Interviewer: One lysine stands out at this site, on a target loop between acidic residues from both chains of an antibody Fv. The target is a YdhG-like domain-containing protein from Bacillales.

Its sequence is: MLDIFTDTTGYEAKMWGPSIIGFGSYHYKYKTGHEGDAPLVGFSPRKAKISLYLMLDESVREELLPKLGKHTSGKTCVYINKLEDIDIEVLKALINQSIKFLKETYPD

The starting Fv is: VH: QVQLQQSGAELVKPGASVKLSCKASGYDFTSSEMQWVKQRPGQGLEWIGEIIVDFGFTNYNQKFKGKATLTVDTSSSTAYMQLSSLTSEDSAVYYCANELNRMEYWGQGTTLTVSS VL: DVVMTQTPLSLPVSLGDQASISCRSSQSVSRSSPNNYIHWYLQKPGQSPKLLIYKVSNRASGVPDRFSGSGSGTDFTLKISRVEAEDLGVYFCSQDLLHLLTFGGGTKLEIK

The two are predicted to dock like this:
Amino acid sequence: MLDIFTDTTGYEAKMWGPSIIGFGSYHYKYKTGHEGDAPLVGFSPRKAKISLYLMLDESVREELLPKLGKHTSGKTCVYINKLEDIDIEVLKALINQSIKFLKETYPD
Amino acid sequence: QVQLQQSGAELVKPGASVKLSCKASGYDFTSSEMQWVKQRPGQGLEWIGEIIVDFGFTNYNQKFKGKATLTVDTSSSTAYMQLSSLTSEDSAVYYCANELNRMEYWGQGTTLTVSS
Amino acid sequence: DVVMTQTPLSLPVSLGDQASISCRSSQSVSRSSPNNYIHWYLQKPGQSPKLLIYKVSNRASGVPDRFSGSGSGTDFTLKISRVEAEDLGVYFCSQDLLHLLTFGGGTKLEIK
């Protein structure tokens, strides 16, 4: 997992908060002054699963997530049990699309 | 069937802290995000913050930074919100809500009364 | 916080009437689908809020087809084609951004 993210993104791994291994970063700021920093993509290995931090626009979710293999997903995350359950090339495409989406949404 | 069961009503003194709980059942708690919302009597809804359960990663409304602390216990499928340095302005109903389907499921609410 | 302006604040109706509630966002953050994150909730008296409409126009599970959502850009509308007694309560819109969630001030739907 670490090599997949490193090779796909070109960023070095960095810890974000208590458990996210993150790659790259962006700054978000809304008109009301609410702002912060977040990784472009990341993951957290757990005992029973791997949690993927992937923020995806709706069209990418509809097109690519069904092709990933066995997973569940929420607003900010995709959850898989193990690498063998998924198509690694689809994962790489999702990583790249997440980076593209965030850079377009928060162009700083 | 998804359920979010919140802890019972609290009556606390100004300056104290309180820890509210939200027990999840009927879904995979660790594959979810939990939202917390404040509603003062007769008023609208105010977002406090969120926690990505599996990461423990939190995002707070700026108004609640330093007031609210969100945590989870994955072994008991329970989310917690601690409120510190309580004042009468903290008297409200507090909801937890599941982010699995865009806040589709809400707890029943916990009434907090801060009174001398 | 993004300002969500919701109108009217109170909407008195007779049963069977059509009702229309408006929500306007001050959000200017660039997105590929900026209107996908508008949701509508109903809070009946003494109850928790319940999701009605997500991503502008999609009805949540179990929500009758008399509820419809529409809008684009910054302006969004919830319509109820024929108000029933079970529809009474307070309606909230929300904008669910990647890092910020905000609610409109609410619209009380009540009997004349």
């Amino acid at each position: 997992m670490l090599d997949i993210f490193t090779d796909t993104t070109g960023y070095e791994a960095k810890m974000w908060g208590p458990s996210i291994i993150g790659f790259g970063s962006y700054h978000y700021k809304y008109k009301t002054g609410h702002e912060g920093d977040a990784p472009l993509v990341g993951f957290s290995p757990r005992k029973a699963k791997i949690s993927l931090y992937l923020m995806l626009d709706e069209s990418v979710r509809e097109e690519l997530l069904p092709k990933l293999g066995k997973h569940t997903s929420g607003k900010t995350c995709v959850y898989i049990n193990k690498l063998e359950d998924i198509d690694i090339e689809v994962l790489k495409a999702l990583i790249n699309q997440s980076i593209k989406f965030l850079k377009e949404t928060y162009p700083d | 069937q998804v359920q979010l069961q919140q802890s019972g009503a609290e009556l606390v003194k100004p300056g104290a802290s309180v820890k509210l709980s939200c027990k999840a059942s009927g879904y995979d708690f660790t594959s979810s995000e939990m939202q917390w919302v404040k509603q003062r009597p007769g008023q609208g809804l105010e977002w406090i913050g969120e926690i990505i359960v599996d990461f423990g990663f939190t995002n707070y409304n700026q108004k609640f930074k330093g007031k609210a602390t969100l945590t989870v216990d994955t072994s008991s499928s329970t989310a917690y919100m601690q409120l510190s340095s309580l004042t009468s302005e903290d008297s409200a109903v507090y909801y937890c809500a599941n982010e699995l389907n865009r806040m589709e499921y809400w707890g029943q609410g916990t009434t907090l009364t801060v009174s001398s | 916080d993004v300002v969500m302006t919701q109108t009217p604040l109170s909407l008195p109706v007779s049963l069977g009437d059509q009702a229309s509630i408006s929500c306007r966002s001050s959000q200017s953050v660039s997105r590929s689908s900026p209107n996908n994150y508008i949701h509508w909730y109903l809070q009946k008296p003494g109850q928790s809020p319940k999701l009605l409409i997500y991503k502008v126009s999609n009805r949540a599970s179990g929500v009758p087809d008399r509820f419809s959502g529409s809008g684009s850009g910054t302006d969004f509308t919830l319509k109820i084609s024929r108000v029933e007694a079970e529809d009474l309560g307070v309606y909230f819109c929300s904008q669910d951004l990647l890092h910020l969630l905000t609610f409109g001030g609410g619209t009380k739907l009540e009997i004349k």

Designer: Every structure and outcome here is predicted, and none is measured. H: and L: mark the heavy and light chains, each numbered sequentially; unprefixed residues are the target's.

Interviewer: The first candidate changes H:Phe55 to Ile in CDR-H2. The ring lies against Ile20, Ser44, Ser51, Tyr53 and Cys77. Better or worse?

Designer: Neither; predicted binding is about the same. Ile keeps Ile20, Ser44 and a backbone hydrogen bond to Ser19, so the ring seems dispensable. The parent sequence stays until a candidate beats it.

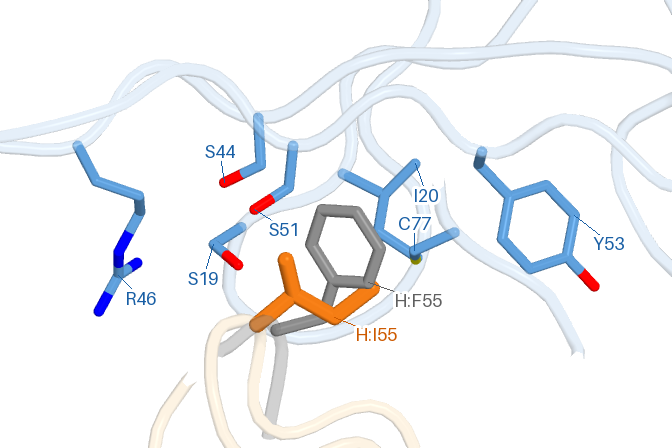
H:Phe55 to Ile near Ile20 and Tyr53, with the old side chain gray, the new orange and the target blue. Throughout, dashed lines are the polar contacts of just the one model drawn; the description keeps to bonds found in a majority of the models.

Interviewer: What happens with L:Tyr37 to Phe plus L:Leu97 to Tyr? The first has no steady contact; the second meets Tyr30 and Lys75.

Designer: Modelled binding stays put. L:Phe37 reaches Glu58, while L:Tyr97 only grazes the target and L:Asp96 loses its Lys75 salt bridge. These may cancel out.

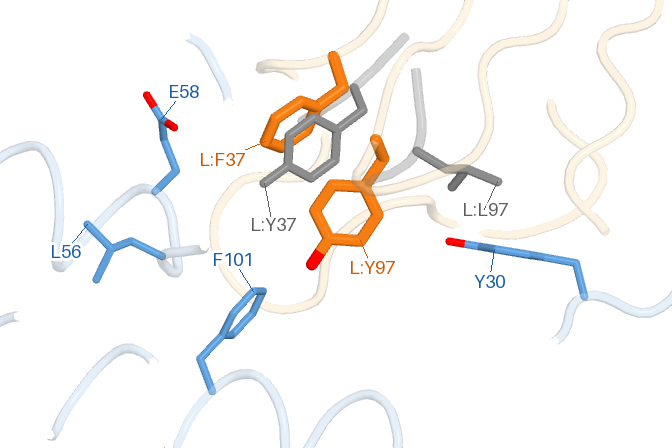
L:Leu97 to Tyr and L:Tyr37 to Phe, with Tyr30, Glu58 and Phe101.

Interviewer: H:Asp54 pairs with Arg46, and L:Lys55 with Glu58. Do H:Asp54 to Arg and L:Lys55 to Tyr undermine the parent sequence?

Designer: Yes, badly, in the prediction. No reliable pose emerges. Both salt bridges are removed and arginine would probably repel Arg46, but the effects can't be separated.

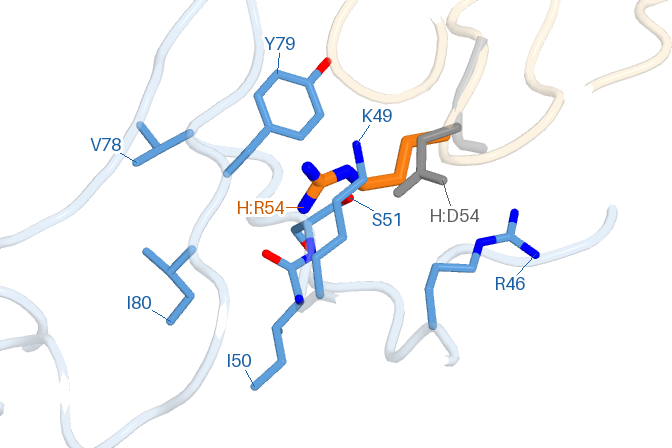
H:Asp54 to Arg, laid onto the earlier pose near Arg46 and Lys49.

Interviewer: Is binding lower or higher after H:Phe55 to Asn, at that Ile20 patch, plus L:Ser32 to Thr, which brushes Asp57 and Phe101?

Designer: Essentially the same, as computed. H:Asn55 touches Ile20 and hydrogen-bonds to Tyr53, perhaps making up for lost packing. L:Thr32 just skims Thr105.

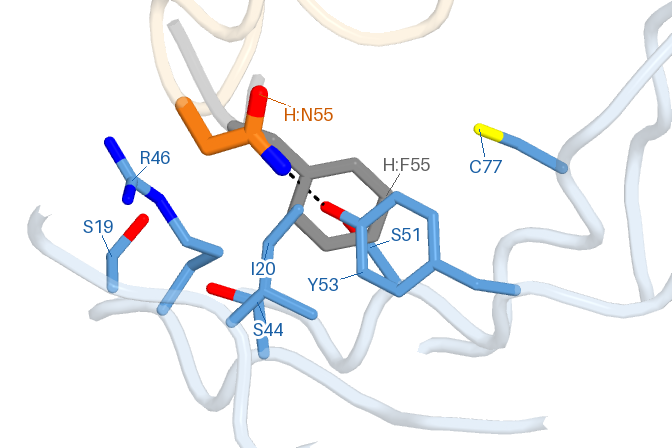
H:Phe55 to Asn beside Ile20 and Tyr53.

Interviewer: Now H:Phe55 to Ile comes with H:Ser31 to Glu. That CDR-H1 serine meets Lys49 and Tyr79. Better or worse?

Designer: Better; predicted binding improves, and this becomes the parent sequence. H:Glu31 forms a salt bridge with Lys49 and a hydrogen bond to Thr72, while H:Ile55 rests on Tyr53. Ile alone was neutral, which suggests the glutamate helps, at least in combination.

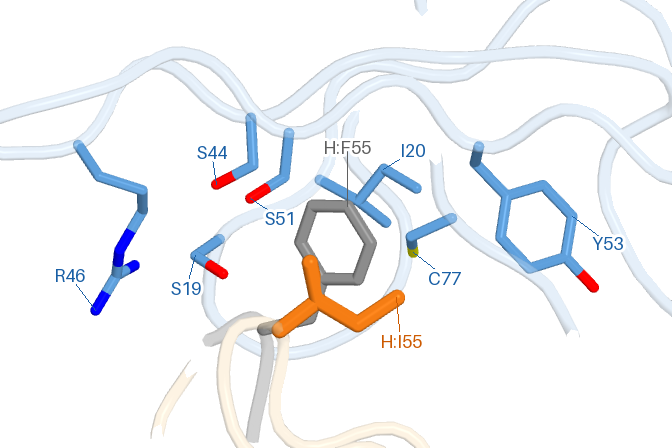
H:Phe55 to Ile among Ser19, Ile20 and Tyr53.

Interviewer: What about L:Ser30 to Asp with L:Ser33 to Asn? Only the latter serine has a steady contact, Glu58.

Designer: Expected binding holds level, so neither is kept. L:Asp30 finds no partner, and L:Asn33 simply trades Glu58 for Phe101.

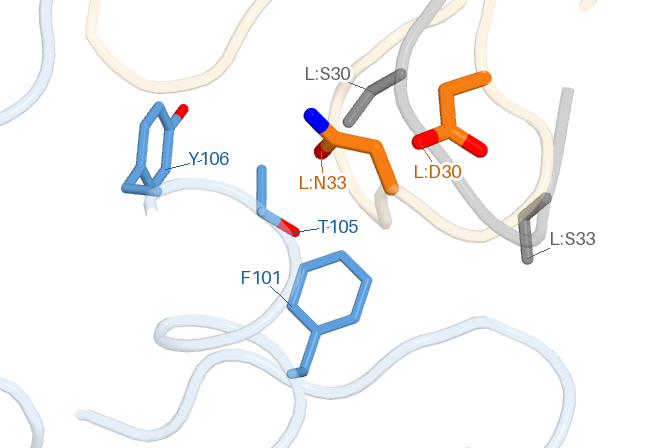
L:Ser33 to Asn and L:Ser30 to Asp near Phe101 and Thr105, with the old binder laid onto the new pose.

Interviewer: H:Asp54 touches Tyr79, hydrogen-bonds to Ser51 and pairs with Arg46. Does H:Asp54 to Ser undermine that interface?

Designer: No, it is predicted to build on it, and joins the parent sequence. The salt bridge goes, but serine keeps Ser51 and bonds through its backbone to Ser44 and Arg46. H:Glu33 gains a bond to the Cys77 backbone. A smaller polar residue may let the loops seat more snugly.

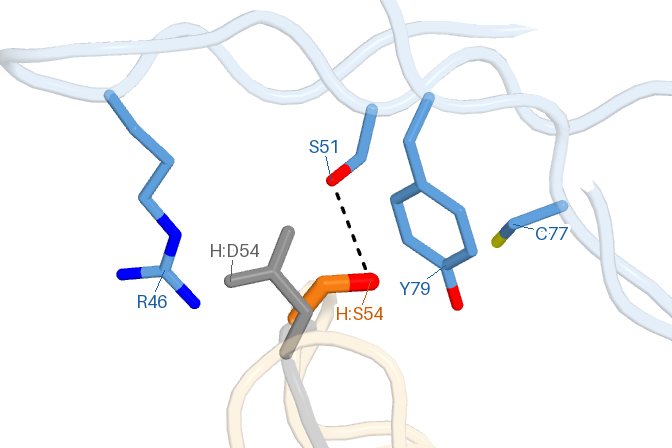
H:Asp54 to Ser beside Arg46 and Ser51.

Interviewer: In CDR-L3, L:Leu98 sits against Met55, Phe101 and Tyr106. Is binding lower or higher after L:Leu98 to Ile?

Designer: Neither, by prediction, so leucine stays. Ile keeps all three partners and adds a backbone bond to Tyr30. This hydrophobic patch apparently accepts either shape.

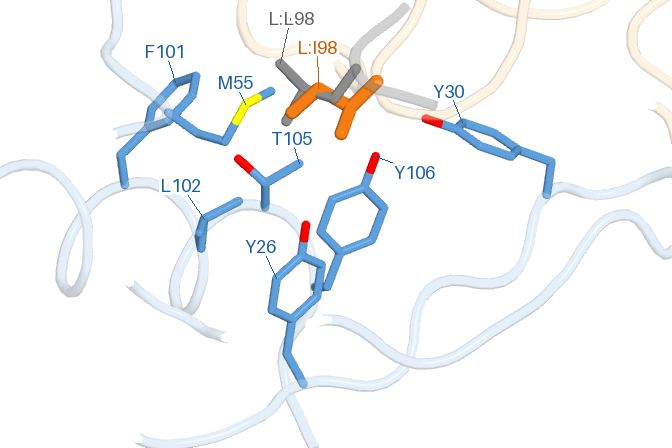
L:Leu98 to Ile against Met55, Phe101 and Tyr106.

Interviewer: And H:Ile52 to Leu, where the isoleucine rests on Thr76? Better or worse?

Designer: Worse; modelled binding drops. Leucine makes only glancing contact with Tyr53, Thr76 and Cys77, and H:Ile55 loses Ile20 and Cys77. Isoleucine's branch near the backbone probably fits this spot better.

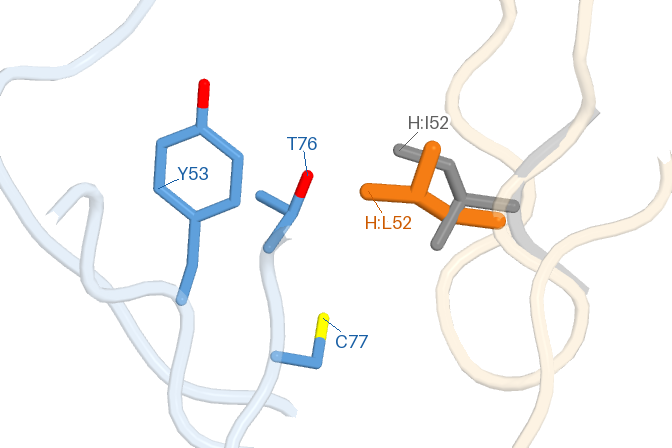
H:Ile52 to Leu near Tyr53, Thr76 and Cys77.

Interviewer: H:Glu33 hydrogen-bonds to the backbone from Lys75 to Cys77, and H:Val53 grazes Arg46. What happens with H:Glu33 to Arg plus H:Val53 to Phe?

Designer: Predicted binding falls sharply. H:Phe53 makes a backbone bond to Arg46, but H:Arg33 loses its bonds to the loop's backbone and brings positive charge beside Lys75. I suspect the charge reversal, though it isn't isolated.

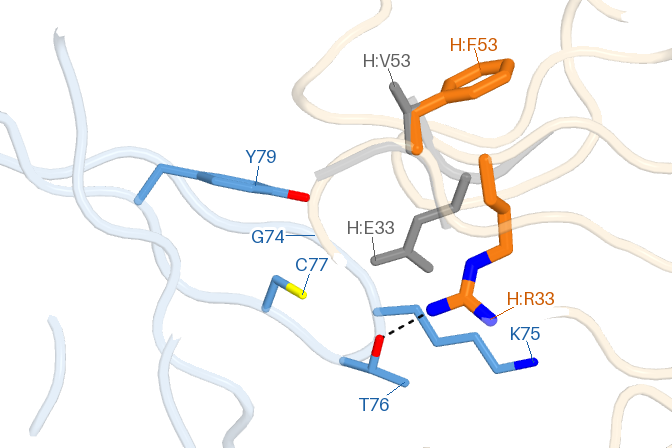
H:Glu33 to Arg and H:Val53 to Phe, with Lys75, Thr76 and Cys77.

Interviewer: L:Ser33 now scarcely reaches Glu58. Does L:Ser33 to Asn alone undermine anything?

Designer: No, it keeps pace in the model and isn't adopted. Asn only brushes Thr105, so the position looks peripheral.

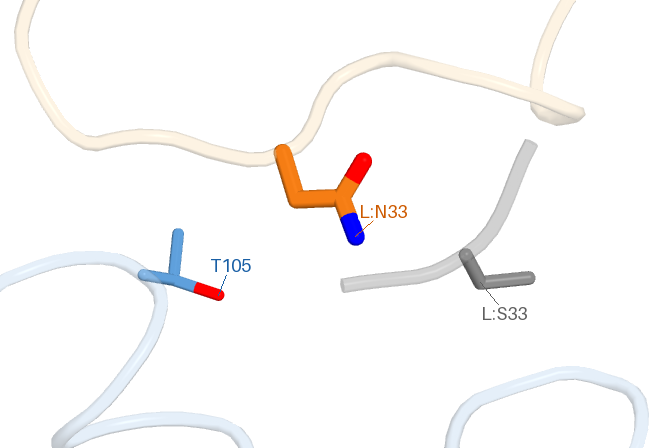
L:Ser33 to Asn near Thr105, with the old binder laid onto the new pose.

Interviewer: H:Ile55 contacts Ser19, Ile20, Tyr53 and Cys77. Is binding lower or higher after H:Ile55 to Phe?

Designer: Lower, as predicted. The ring touches more, adding Phe43, Ser44 and Ser51, but H:Phe57 loses Trp16, Ile20 and Pro39. Phe and Ile tied in the starting sequence, so the bulk may crowd its neighbour only with the later substitutions present.

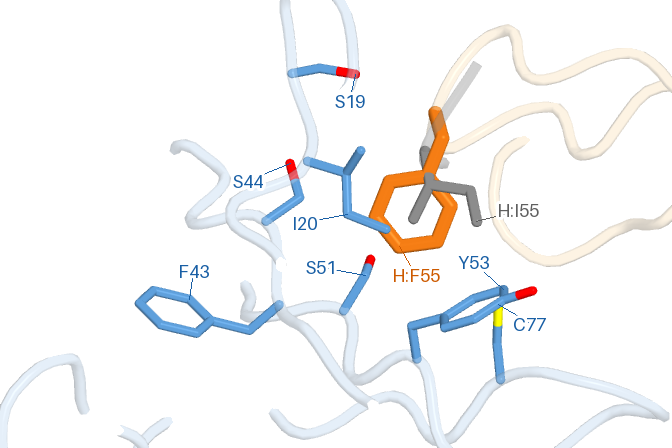
H:Ile55 to Phe among Ile20, Phe43 and Tyr53.

Interviewer: Take H:Ile55 to Arg at that same patch, with L:Leu100 to Ser, where leucine covers Tyr30 and His34. Better or worse?

Designer: Much worse, computationally. H:Arg55 leaves the patch and lies against the like-charged Arg46, while L:Ser100 loses His34. Repulsion and lost packing could both contribute.

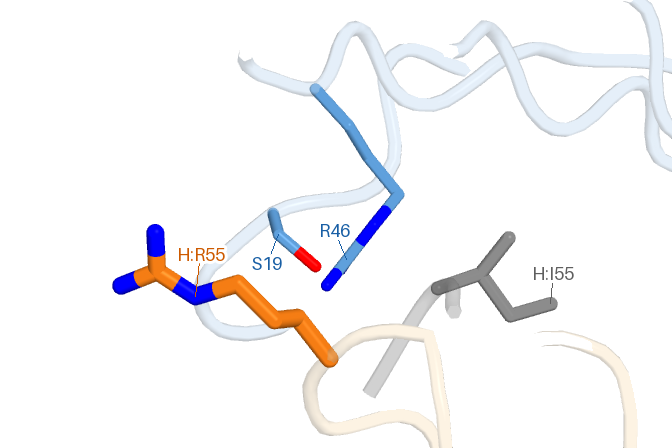
H:Ile55 to Arg near Ser19 and Arg46, with the old binder laid onto the new pose.

Interviewer: H:Glu31 engages Lys49, Thr72 and Tyr79, and L:Ser33 grazes Glu58. What happens with H:Glu31 to Val plus L:Ser33 to Asn?

Designer: Predicted binding increases, and both enter the parent sequence. Valine gives up the polar bonds and nestles against Lys49 and Tyr79. L:Asn33 has no steady contact and was neutral alone, so valine is the likelier cause. Glu seemed better than Ser here, but compact nonpolar packing may be better still.

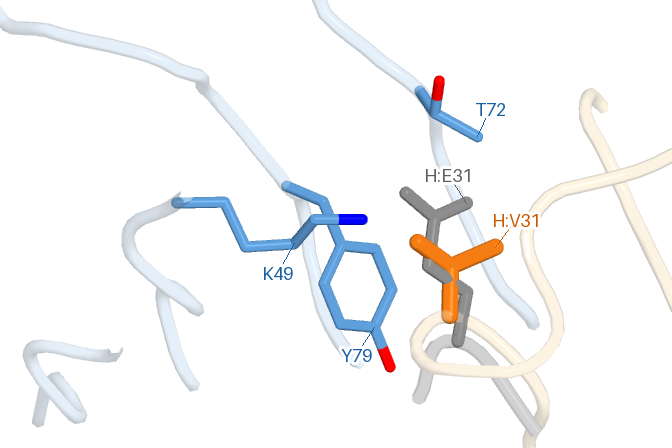
H:Glu31 to Val with Lys49, Thr72 and Tyr79.

Interviewer: H:Thr30 skims Tyr79, and H:Val31 meets Lys49 and Tyr79. Do H:Thr30 to Glu and H:Val31 to Glu undermine the parent sequence?

Designer: Yes, modelled binding weakens. They form salt bridges with Arg46 and Lys49 respectively, yet H:Glu33 loses its bonds to the Lys75 and Cys77 backbone. That may be a poor exchange.

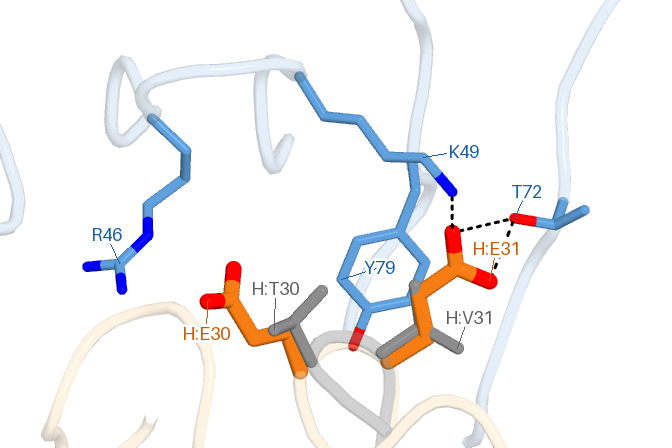
H:Thr30 to Glu and H:Val31 to Glu, with Arg46, Lys49 and Tyr79.

Interviewer: L:Leu101 has no steady target contact. Is binding lower or higher after L:Leu101 to Tyr?

Designer: Far lower, the prediction says. Tyrosine has none either, so direct contacts don't explain it. H:Glu33 loses part of its hold on the Lys75 loop, hinting that the larger side chain shifts the binder's loops.

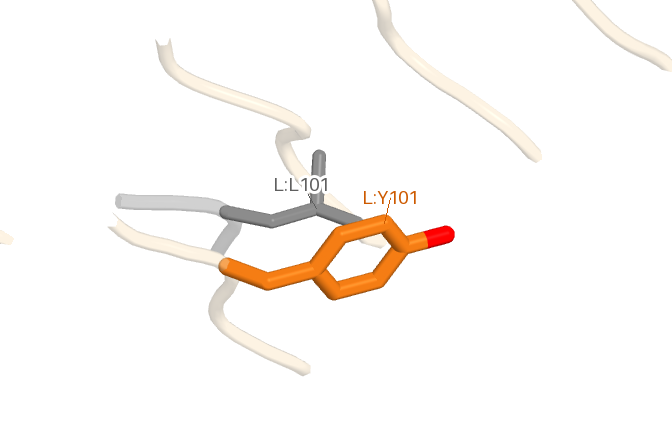
L:Leu101 to Tyr, with no target residue close enough to draw.

Interviewer: Consider H:Val31 to Glu, beside Lys49 and Tyr79, with L:Arg31 to Leu, which lacks a steady partner. Better or worse?

Designer: Worse; expected binding drops. H:Glu31 regains its Lys49 salt bridge, but H:Glu33 again loses backbone bonds. That repeat points toward the glutamate, although L:Leu31, still without a partner, could matter too.

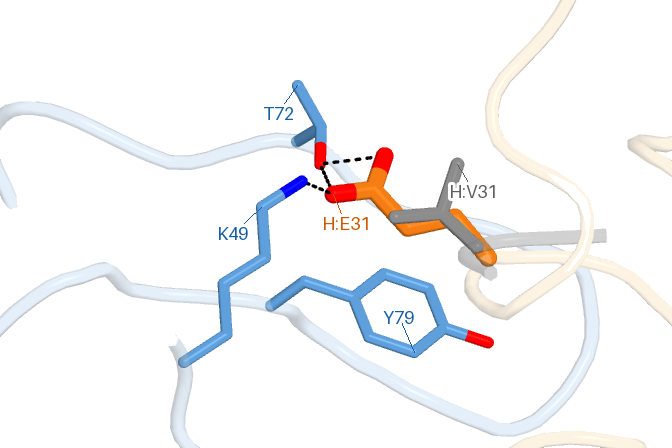
H:Val31 to Glu with Lys49, Thr72 and Tyr79.

Interviewer: Which sequence comes out best overall?

Designer: The one carrying H:Ser31 to Val, H:Asp54 to Ser, H:Phe55 to Ile and L:Ser33 to Asn. It is predicted to bind far better than the start, with a confidently modelled interface.

Its sequence is: VH: QVQLQQSGAELVKPGASVKLSCKASGYDFTVSEMQWVKQRPGQGLEWIGEIIVSIGFTNYNQKFKGKATLTVDTSSSTAYMQLSSLTSEDSAVYYCANELNRMEYWGQGTTLTVSS VL: DVVMTQTPLSLPVSLGDQASISCRSSQSVSRSNPNNYIHWYLQKPGQSPKLLIYKVSNRASGVPDRFSGSGSGTDFTLKISRVEAEDLGVYFCSQDLLHLLTFGGGTKLEIK

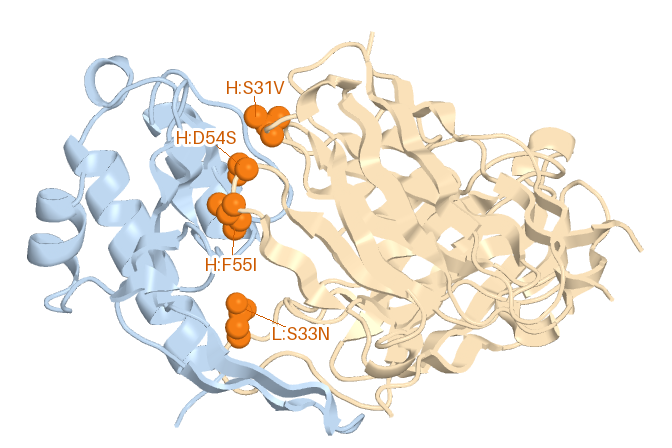
The final complex, target pale blue and binder pale orange, with side chains that differ from the start as orange spheres.

Interviewer: So what does this target want from a binder?

Designer: The predictions favor acidic residues around the Lys75 loop, with H:Glu33 bonding to its backbone and L:Asp96 pairing with the lysine. Nearby, they favor compact side chains: valine at H:31 against Lys49 and Tyr79, serine at H:54 by Ser51, and isoleucine at H:52 and H:55. CDR-L3 covers the aromatic side, with Leu or Ile at L:98 against Phe101 and Tyr106, and L:His99 and L:Leu100 around Tyr30 and His34.

They argue against arginine facing Arg46 or Lys75, and against a bulky ring at L:101 or, in the improved background, H:55. Extra salt bridges are no guarantee, especially when H:Glu33 loses its hold on the loop.